The binder, an antibody Fv, covers a patch of a PRC-barrel domain-containing protein made mostly of β-strands and their adjoining loops. Acidic and basic side chains mingle here with glycines and a few hydrophobic residues. Nothing has been assayed: the structures and all effects on binding are model predictions.

Target sequence: MSDNIWGYQETSGHAAGADLIGYKVEATDGHIGKVDKHSDEVDSAYLVVDTGVWIFGKHVLLPAGTVQSIDADEQKIFVNLTKEQIKESPEFDKDKHVGDTGYHQQVGEYYNRNRSA

Starting Fv: VH: DVQLQESGPSLVKPSQTLSLTCSVTGDSIKNHWWSWIRKFPGNRLEYMGYVSSSGNTSYNPSLKSRISITRDTSKNQYYLDLNSVTTEDTATYYCANIDEAYWGQGTLVTVSA VL: DIVLTQSPATLSVTPGNSVSLSCRASQSISDWLHWYQQKSHESPRLLIKATSIRVSGIPSRFSGSGSGTDFTLSINSVETEDFGMYFCQQDWGNTDTFGGGTKLEIK

A model of the two together, with the target as the first chain:
Amino acid sequence: MSDNIWGYQETSGHAAGADLIGYKVEATDGHIGKVDKHSDEVDSAYLVVDTGVWIFGKHVLLPAGTVQSIDADEQKIFVNLTKEQIKESPEFDKDKHVGDTGYHQQVGEYYNRNRSA
Amino acid sequence: DVQLQESGPSLVKPSQTLSLTCSVTGDSIKNHWWSWIRKFPGNRLEYMGYVSSSGNTSYNPSLKSRISITRDTSKNQYYLDLNSVTTEDTATYYCANIDEAYWGQGTLVTVSA
Amino acid sequence: DIVLTQSPATLSVTPGNSVSLSCRASQSISDWLHWYQQKSHESPRLLIKATSIRVSGIPSRFSGSGSGTDFTLSINSVETEDFGMYFCQQDWGNTDTFGGGTKLEIK
């Protein structure tokens, strides 16, 4: 499904099997954090980004569909979101929500309403 | 509160391996990324490398094959090994989680014949 | 490696006055520039993350600005506890680097 929020856009430059851990994630207005974990699972692809001190040391989950481009040479990921859009997303608990269908539905609905800034 | 404490020898002879331990309390080291940073005489800071929450490592190219950062999640500790030291490696060594602003108190290591 | 050049090397100031510390990057680092304070015999303390985000617990007299290659840490009405070393740090490039520091001292 080409506009599934849980899949990488064809234009993102994502390569199957690529290791994205440590990539720097940049919003349209700057710094978000670094990739801590990711999944390429069909219809459930996402990044978990460690934001450091940004929101009290919190991690955020970004569905793959929010990724605009991946630069493998510079190890950077650009998302088509603002810092505020990410900050207002459903709170992610990295110990409970990875693989949690309820959370994935909630965050997917949020970013479907709020994507394309 | 997360706290970090460095331990290890304060004196190392040239050509030996400098080995330091960072003991972490207040959270599991699996939850964060952990770095080593050193401060030379004259106040110059150098980033040495990290071990990630998943156990992956990345090192400053200037330290290349001399450096190793490892961890033991059962002891909640991570480690620095710096091989083949010279007097130029004399510095105060810090363990840190730079992104979340946790720093150890630092330990001075002198490399001297 | 991305070189960070801090100026001035030493800044003498009377408490109550305001100061600005400069950090210049050898190439654009977006807003991935962070500011640390280090007082004698203490560990570095993060003041400002990502150019302008003040860390919880840091007094509001500290603020950061800039983008790309030119960055500024401002201290409004310097207090006696503010004297010490200030470092900028970047983590945009493949290797984190620090500036050479600015020593803030009493005039």

Residues are numbered sequentially along each chain, not by an antibody scheme. Each variant is built on the running best, initially the starting Fv, and compared with it.

Under the light-chain W32→H variant, interaction with the target is predicted to be strongly disfavoured. This CDR-L1 tryptophan lies across target K24, V25, H31 and G33 and hydrogen-bonds to target E26. With histidine, the complex cannot be modelled reliably. The smaller, more polar ring probably cannot cover the same stretch of strand, and the starting Fv stays.

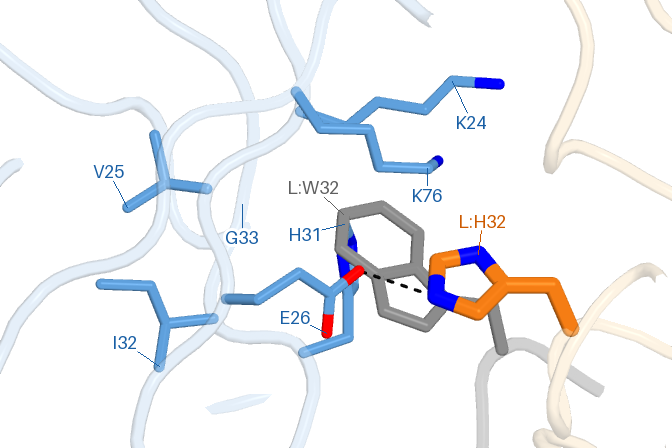
Light-chain W32→H near target K24, V25, E26, H31 and G33, with the old side chain gray, the new one orange and target residues blue. The close-ups each come from a single predicted structure, whose polar contacts are dashed; the description keeps to bonds found in a majority of the models.

For heavy-chain N56→K, the computed call is better. The CDR-H2 asparagine only grazes target D19 and I21. Lysine forms a salt bridge with D19, hydrogen-bonds to the backbone of I21 and rests against that residue. Its length and charge appear to suit an acid with a hydrophobic neighbour. This variant becomes the running best.

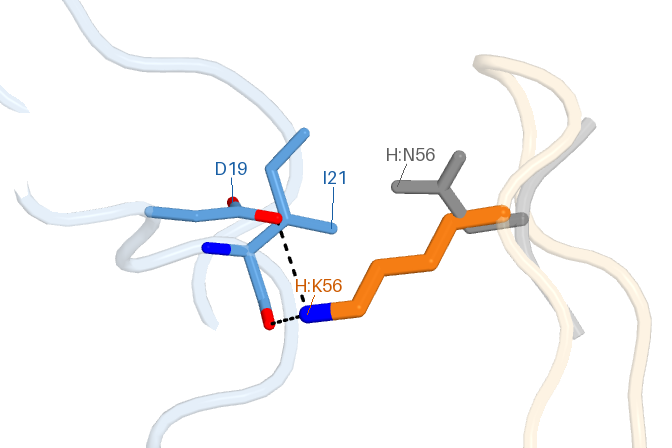
Heavy-chain N56→K beside target D19 and I21.

The variant with heavy-chain S54→K + light-chain D31→E + K49→Q + D91→T is predicted to associate far less readily than the running best, and is dropped. No dependable binding geometry emerges. Beforehand, light-chain D91 pairs with target K34, light-chain D31 with target K83, and light-chain K49 leans on target V53, while heavy-chain S54 hardly reaches target I21. Removing the acid facing K34 is a plausible cost, but the substitutions cannot be judged separately.

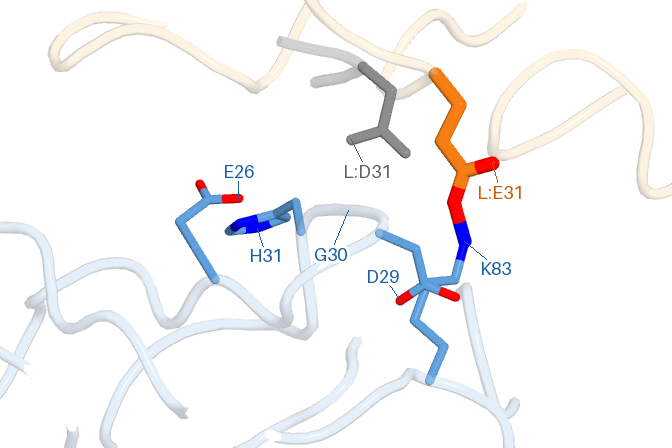
Light-chain D31→E with target E26, G30, H31 and K83.

After heavy-chain N31→W + W33→I + D99→K + light-chain W32→T, the binder is expected to bind far more loosely. Again the model cannot place it with confidence. The substitutions remove the heavy-chain tryptophan covering target I21 and G22 and the light-chain tryptophan spanning the strands. They also put a positive charge where heavy-chain D99 pairs with target K34. Any of these could be costly, and none is kept.

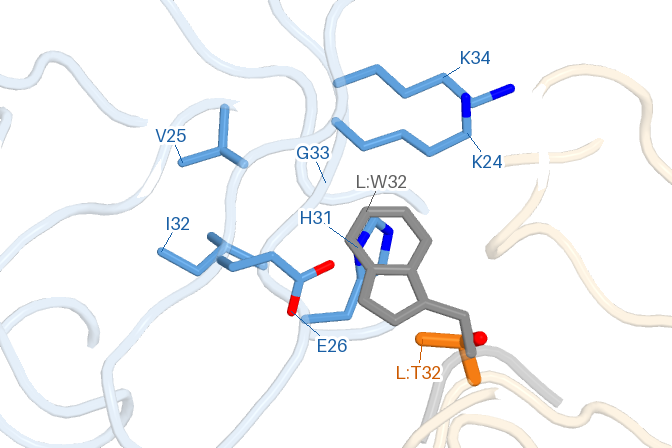
Light-chain W32→T with target K24, V25, E26, H31, G33 and K34.

With heavy-chain E100→R + A101→G, the modelled binder holds the target more firmly. In CDR-H3, the glutamate sits close to target D50, acid against acid. Arginine turns this into a salt bridge, keeps the contact with target G52 and hydrogen-bonds to the backbone of target G57. The glycine makes no lasting contact, and heavy-chain D99 loses its backbone hydrogen bond to target V53. Relieving repulsion is the likeliest benefit, though the glycine may contribute. Both substitutions are carried forward.

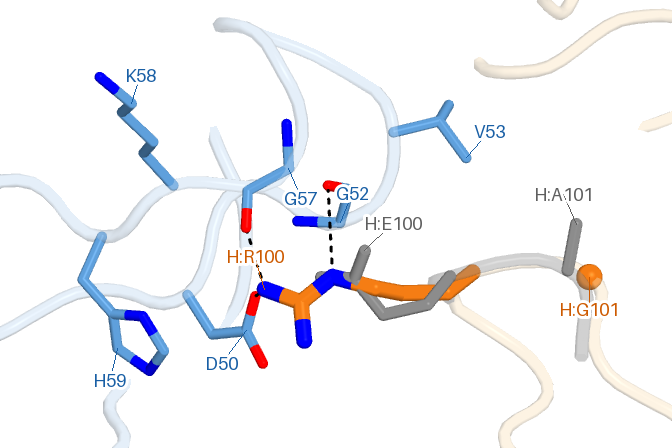
Heavy-chain E100→R + A101→G near target D50, G52, V53 and G57.

Should heavy-chain S53→L + light-chain G93→H be adopted, the target is predicted to be held more weakly. Leucine touches target D36 but cannot hydrogen-bond to it as serine does, and heavy-chain W33 loses its bond to D36 too. In CDR-L3, histidine gives up glycine's backbone hydrogen bond to target K24 and only brushes its surroundings. Both sites seem to reward close polar contact over bulk. The running best stands.

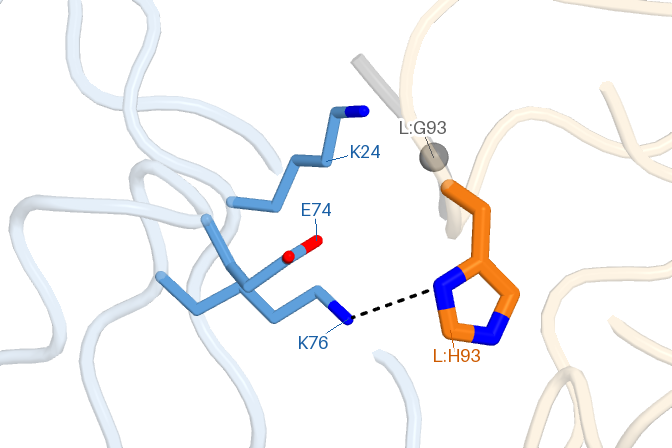
Light-chain G93→H near target K24, E74 and K76.

Under heavy-chain N31→D + W33→F + light-chain S30→K + K49→A, the computed interaction is favoured. In CDR-H1, the new aspartate forms salt bridges with target K37 and K94, despite lying near target D36. Phenylalanine gives up a hydrogen bond to D36 but spreads over target I21, G22 and K34 through D36. Light-chain K30 replaces a hydrogen bond to target E26 with a salt bridge, while alanine largely withdraws from target V53. Heavy-chain H32 now engages target D36 and D50, and heavy-chain R100 lets go of D50 and G57. Better charge matching may explain the gain, but credit belongs to the set, which becomes the running best.

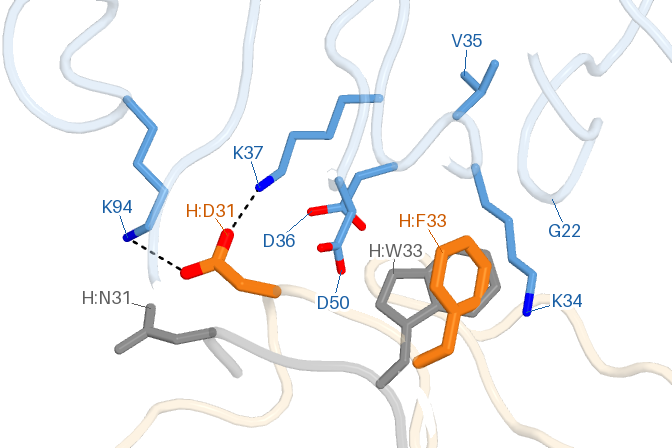
Heavy-chain W33→F + N31→D with target G22, K34, D36, K37 and K94.

For heavy-chain D31→N + F33→Y + S52→L + light-chain D31→G, the predicted call is worse. Asparagine forfeits the salt bridges to target K37 and K94. Tyrosine hydrogen-bonds to the backbone of target V35 but covers less surface than phenylalanine, and the light-chain glycine abandons target G30 and H31. Leucine's new contact with target I21 and G22 apparently cannot compensate, so the variant is set aside.

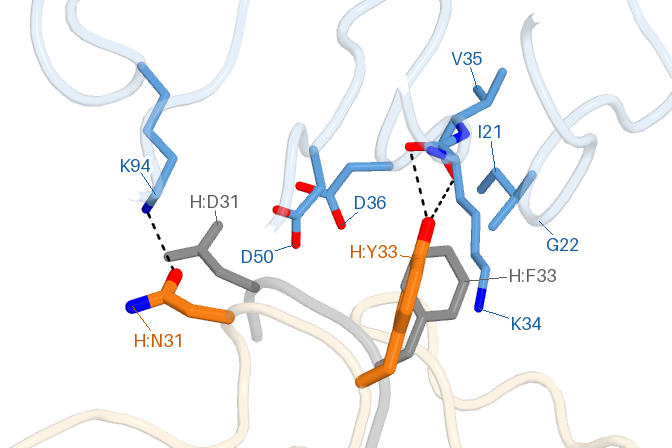
Heavy-chain F33→Y + D31→N with target I21, G22, K34, V35 and K94.

The light-chain W32→Y variant associates less readily in the model and is not kept. Tyrosine still touches target K24 and H31 and hydrogen-bonds to E26 and now H31, but it leaves target V25 and G33 uncovered. The binder's aspartates also sit less snugly against target K34. Since hydrogen bonding survives, the breadth of the indole ring is probably what matters.

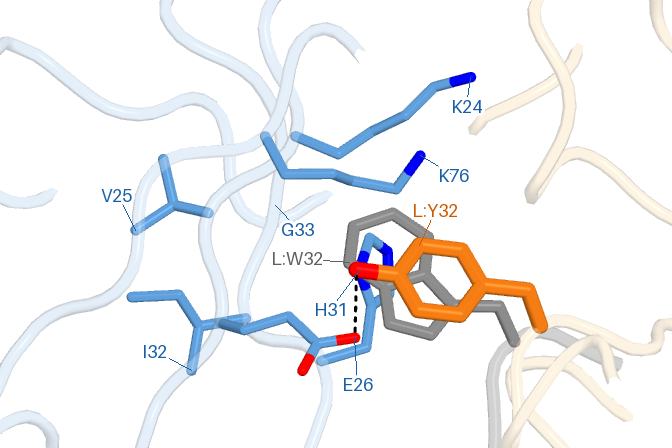
Light-chain W32→Y with target K24, V25, E26, H31 and G33.

After light-chain K30→R, the binder is expected to bind about as before. Arginine keeps the salt bridge to target E26 and lies more closely against it, with no evident gain. Either positive side chain seems adequate at this CDR-L1 position, and lysine stays.

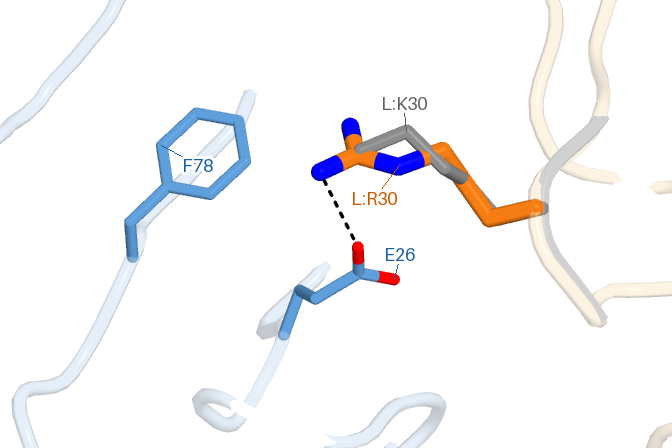
Light-chain K30→R beside target E26 and F78.

With heavy-chain R100→W, the predicted hold on the target is less firm. Arginine here touches only target G52, whereas tryptophan hydrogen-bonds to target D50 and spreads over G52, V53, G57 and K58. Elsewhere, however, light-chain K30 loses its salt bridge to target E26, and contact with target K34 loosens. The bulky ring may shift the whole Fv, so that local gains cost more than they bring. Arginine is retained.

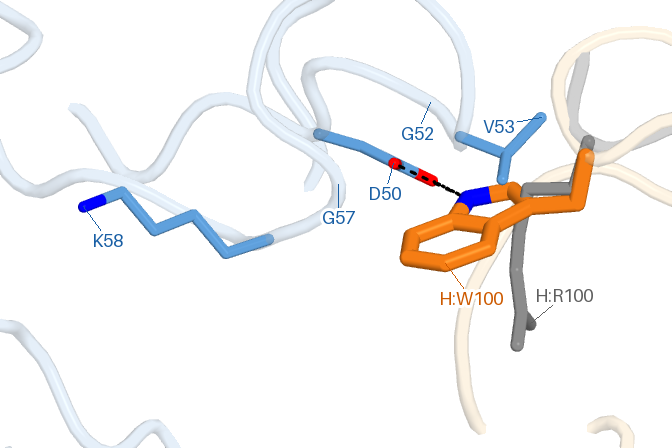
Heavy-chain R100→W with target D50, G52, V53, G57 and K58.

Should heavy-chain D31→N + light-chain W32→G be adopted, the model expects the target to be held more weakly. Glycine loses all the tryptophan's contacts along the strands, and asparagine keeps only a hydrogen bond to target K94 in place of the salt bridges. Either loss could account for the decline. The contacts do not explain why this variant fares less badly than histidine at light-chain 32 did in the starting Fv. The running best is unchanged.

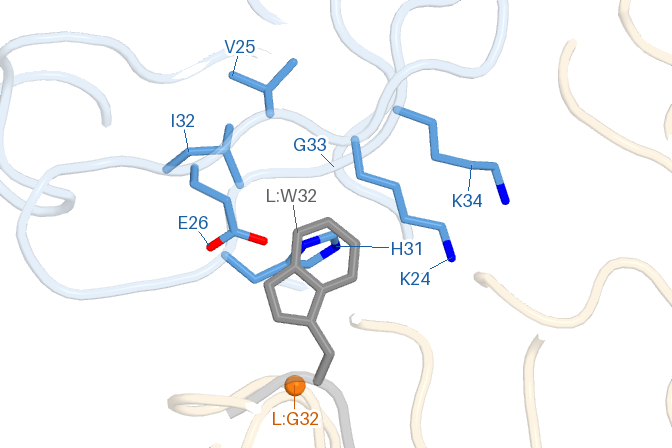
Light-chain W32→G with target K24, V25, E26, H31 and G33.

Under heavy-chain K30→T + D31→N + D99→N + light-chain W92→Y, interaction is predicted to be disfavoured. Heavy-chain K30 has little contact to lose, but the asparagines give up salt bridges to target K37, K94 and K34. In CDR-L3, tyrosine stays against target K76 yet no longer reaches K24, E26 or F78. Charge pairing and aromatic coverage shrink together, so neither can be singled out. The variant is discarded.

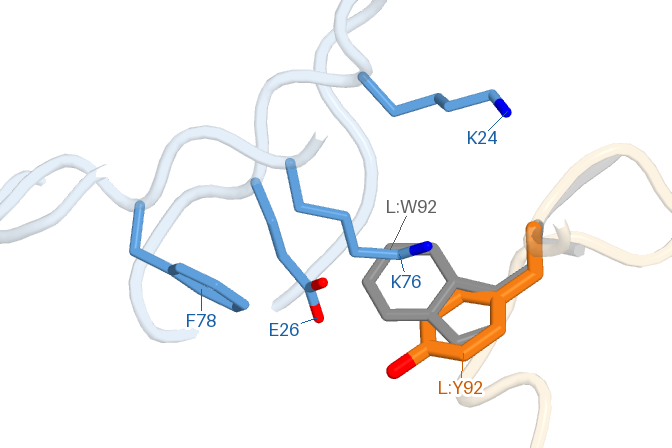
Light-chain W92→Y with target K24, E26, K76 and F78.

For light-chain W32→D + W92→Y, the modelled call is worse. Aspartate contacts target H31 but brings a negative charge close to target E26, where tryptophan supplies a hydrogen bond. Tyrosine again retreats to target K76. Reduced coverage around E26, compounded by repulsion, is the likely reason, and both tryptophans stay.

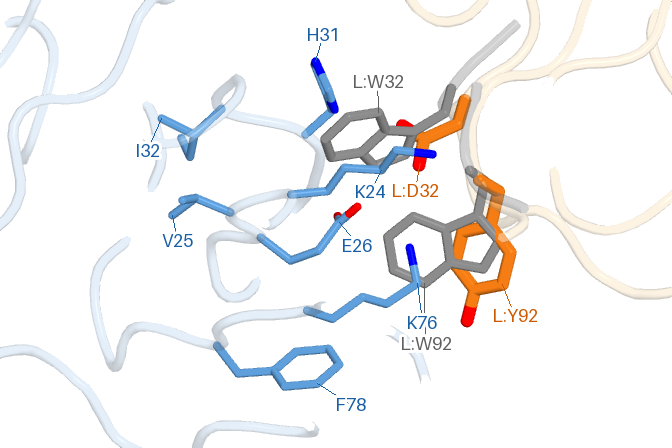
Light-chain W32→D + W92→Y with target K24, E26, H31, K76 and F78.

The light-chain W32→Y + D91→N variant is predicted to associate less readily, and is also dropped. Tyrosine touches only target K24 and H31. Asparagine preserves the backbone hydrogen bond to K24 but loses the salt bridge to target K34. Because the tyrosine is unfavourable by itself, this variant cannot tell us what the lost charge costs.

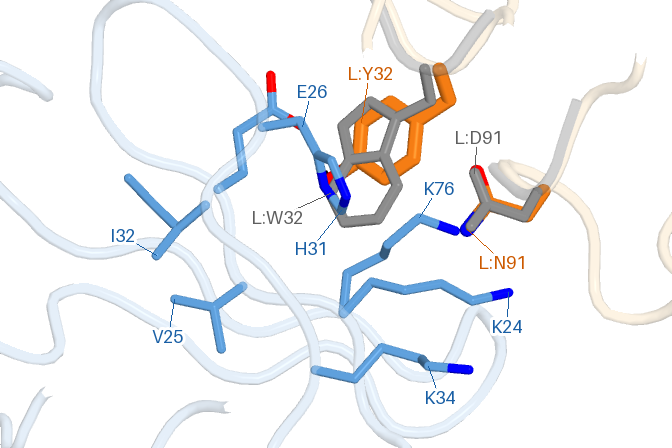
Light-chain W32→Y + D91→N with target K24, E26, H31 and K34.

After heavy-chain S52→D + Y102→Q, the modelled binder likely binds as before. Aspartate moves against target I21, which offers it no charged partner, and position 102 stays clear of the target with either side chain. Heavy-chain R100 regains target D50 while other heavy-chain contacts slacken. These shifts may simply cancel, and neither substitution is taken up.

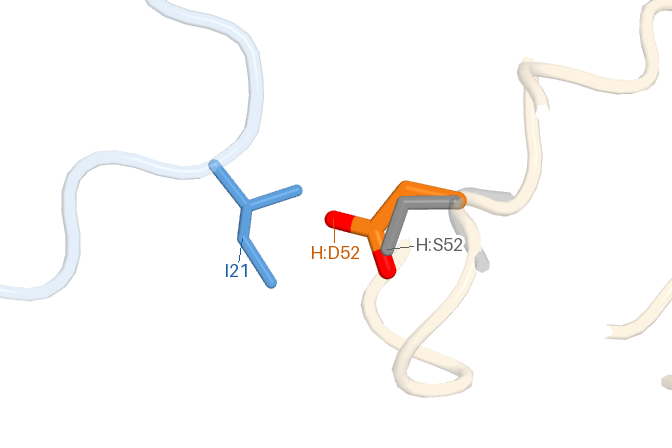
Heavy-chain S52→D beside target I21.

With heavy-chain S53→T + light-chain A49→M, the binder is expected to hold the target less firmly. Threonine keeps serine's hydrogen bonds to target D36, and methionine reaches from the framework to target H31, V53 and W54. Neither looks harmful locally. However, heavy-chain D31 loses target K37 and heavy-chain H32 loses its backbone bond to D36, suggesting that added bulk displaces CDR-H1. The running best remains.

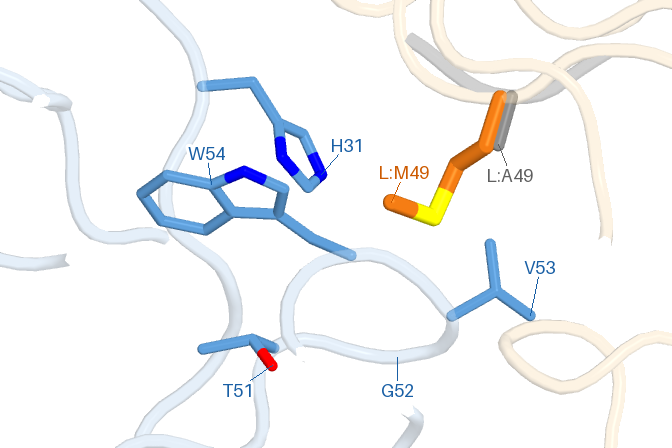
Light-chain A49→M with target H31, G52, V53 and W54.

Should heavy-chain K56→R + light-chain A49→F be adopted, the target is predicted to be held about equally tightly. Arginine keeps the salt bridge to target D19 but loses lysine's contacts with I21. Phenylalanine fills in against target H31, G52, V53 and W54, while light-chain K30 loses its pairing with target E26. Gains and losses appear to balance, so the variant is not adopted.

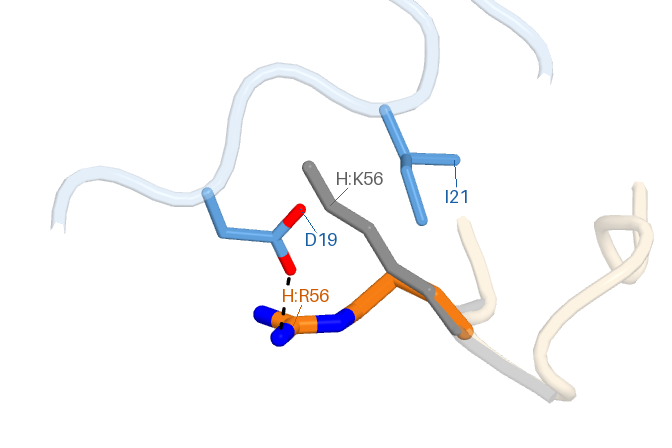
Heavy-chain K56→R beside target D19 and I21.

The overall best design carries heavy-chain N31→D + W33→F + N56→K + E100→R + A101→G and light-chain S30→K + K49→A. It is predicted to bind far better than the starting Fv, and its interface is modelled with confidence.

Final Fv: VH: DVQLQESGPSLVKPSQTLSLTCSVTGDSIKDHFWSWIRKFPGNRLEYMGYVSSSGKTSYNPSLKSRISITRDTSKNQYYLDLNSVTTEDTATYYCANIDRGYWGQGTLVTVSA VL: DIVLTQSPATLSVTPGNSVSLSCRASQSIKDWLHWYQQKSHESPRLLIAATSIRVSGIPSRFSGSGSGTDFTLSINSVETEDFGMYFCQQDWGNTDTFGGGTKLEIK

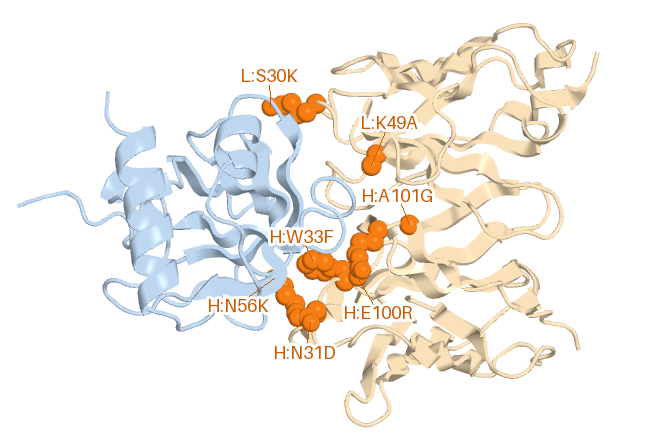
The whole final complex, with the target pale blue, the binder pale orange and side chains that differ from the start as orange spheres.

For this target, the predictions favour broad aromatic rings over the strands, surrounded by matched charges. The clearest preference is for tryptophan at light-chain 32, across target K24, V25, H31 and G33; every variant replacing it fares worse. Light-chain W92 against target E26, K76 and F78, and heavy-chain F33 over target I21, G22 and K34 through D36, also look valuable, though they are changed only alongside other residues.

Among the charges, lysine at heavy-chain 56, facing target D19 and I21, has the most direct support. The predictions also favour lysine or arginine at light-chain 30 for target E26, and arginine at heavy-chain 100 near target D50, although that salt bridge is absent from the final model. Evidence from combined substitutions points to aspartates at heavy-chain 31 for target K37 and K94, and at heavy-chain 99 and light-chain 91 for target K34, with a small serine at heavy-chain 53 for target D36.

The predictions argue against shrinking the light-chain tryptophans, neutralising those aspartates, or placing an acid at heavy-chain 100 or light-chain 32. They also give little reason to add bulk merely to touch more of the target: larger side chains at heavy-chain 53 and 100 or light-chain 49 make new contacts, but in variants that lose others and bring no expected gain in binding.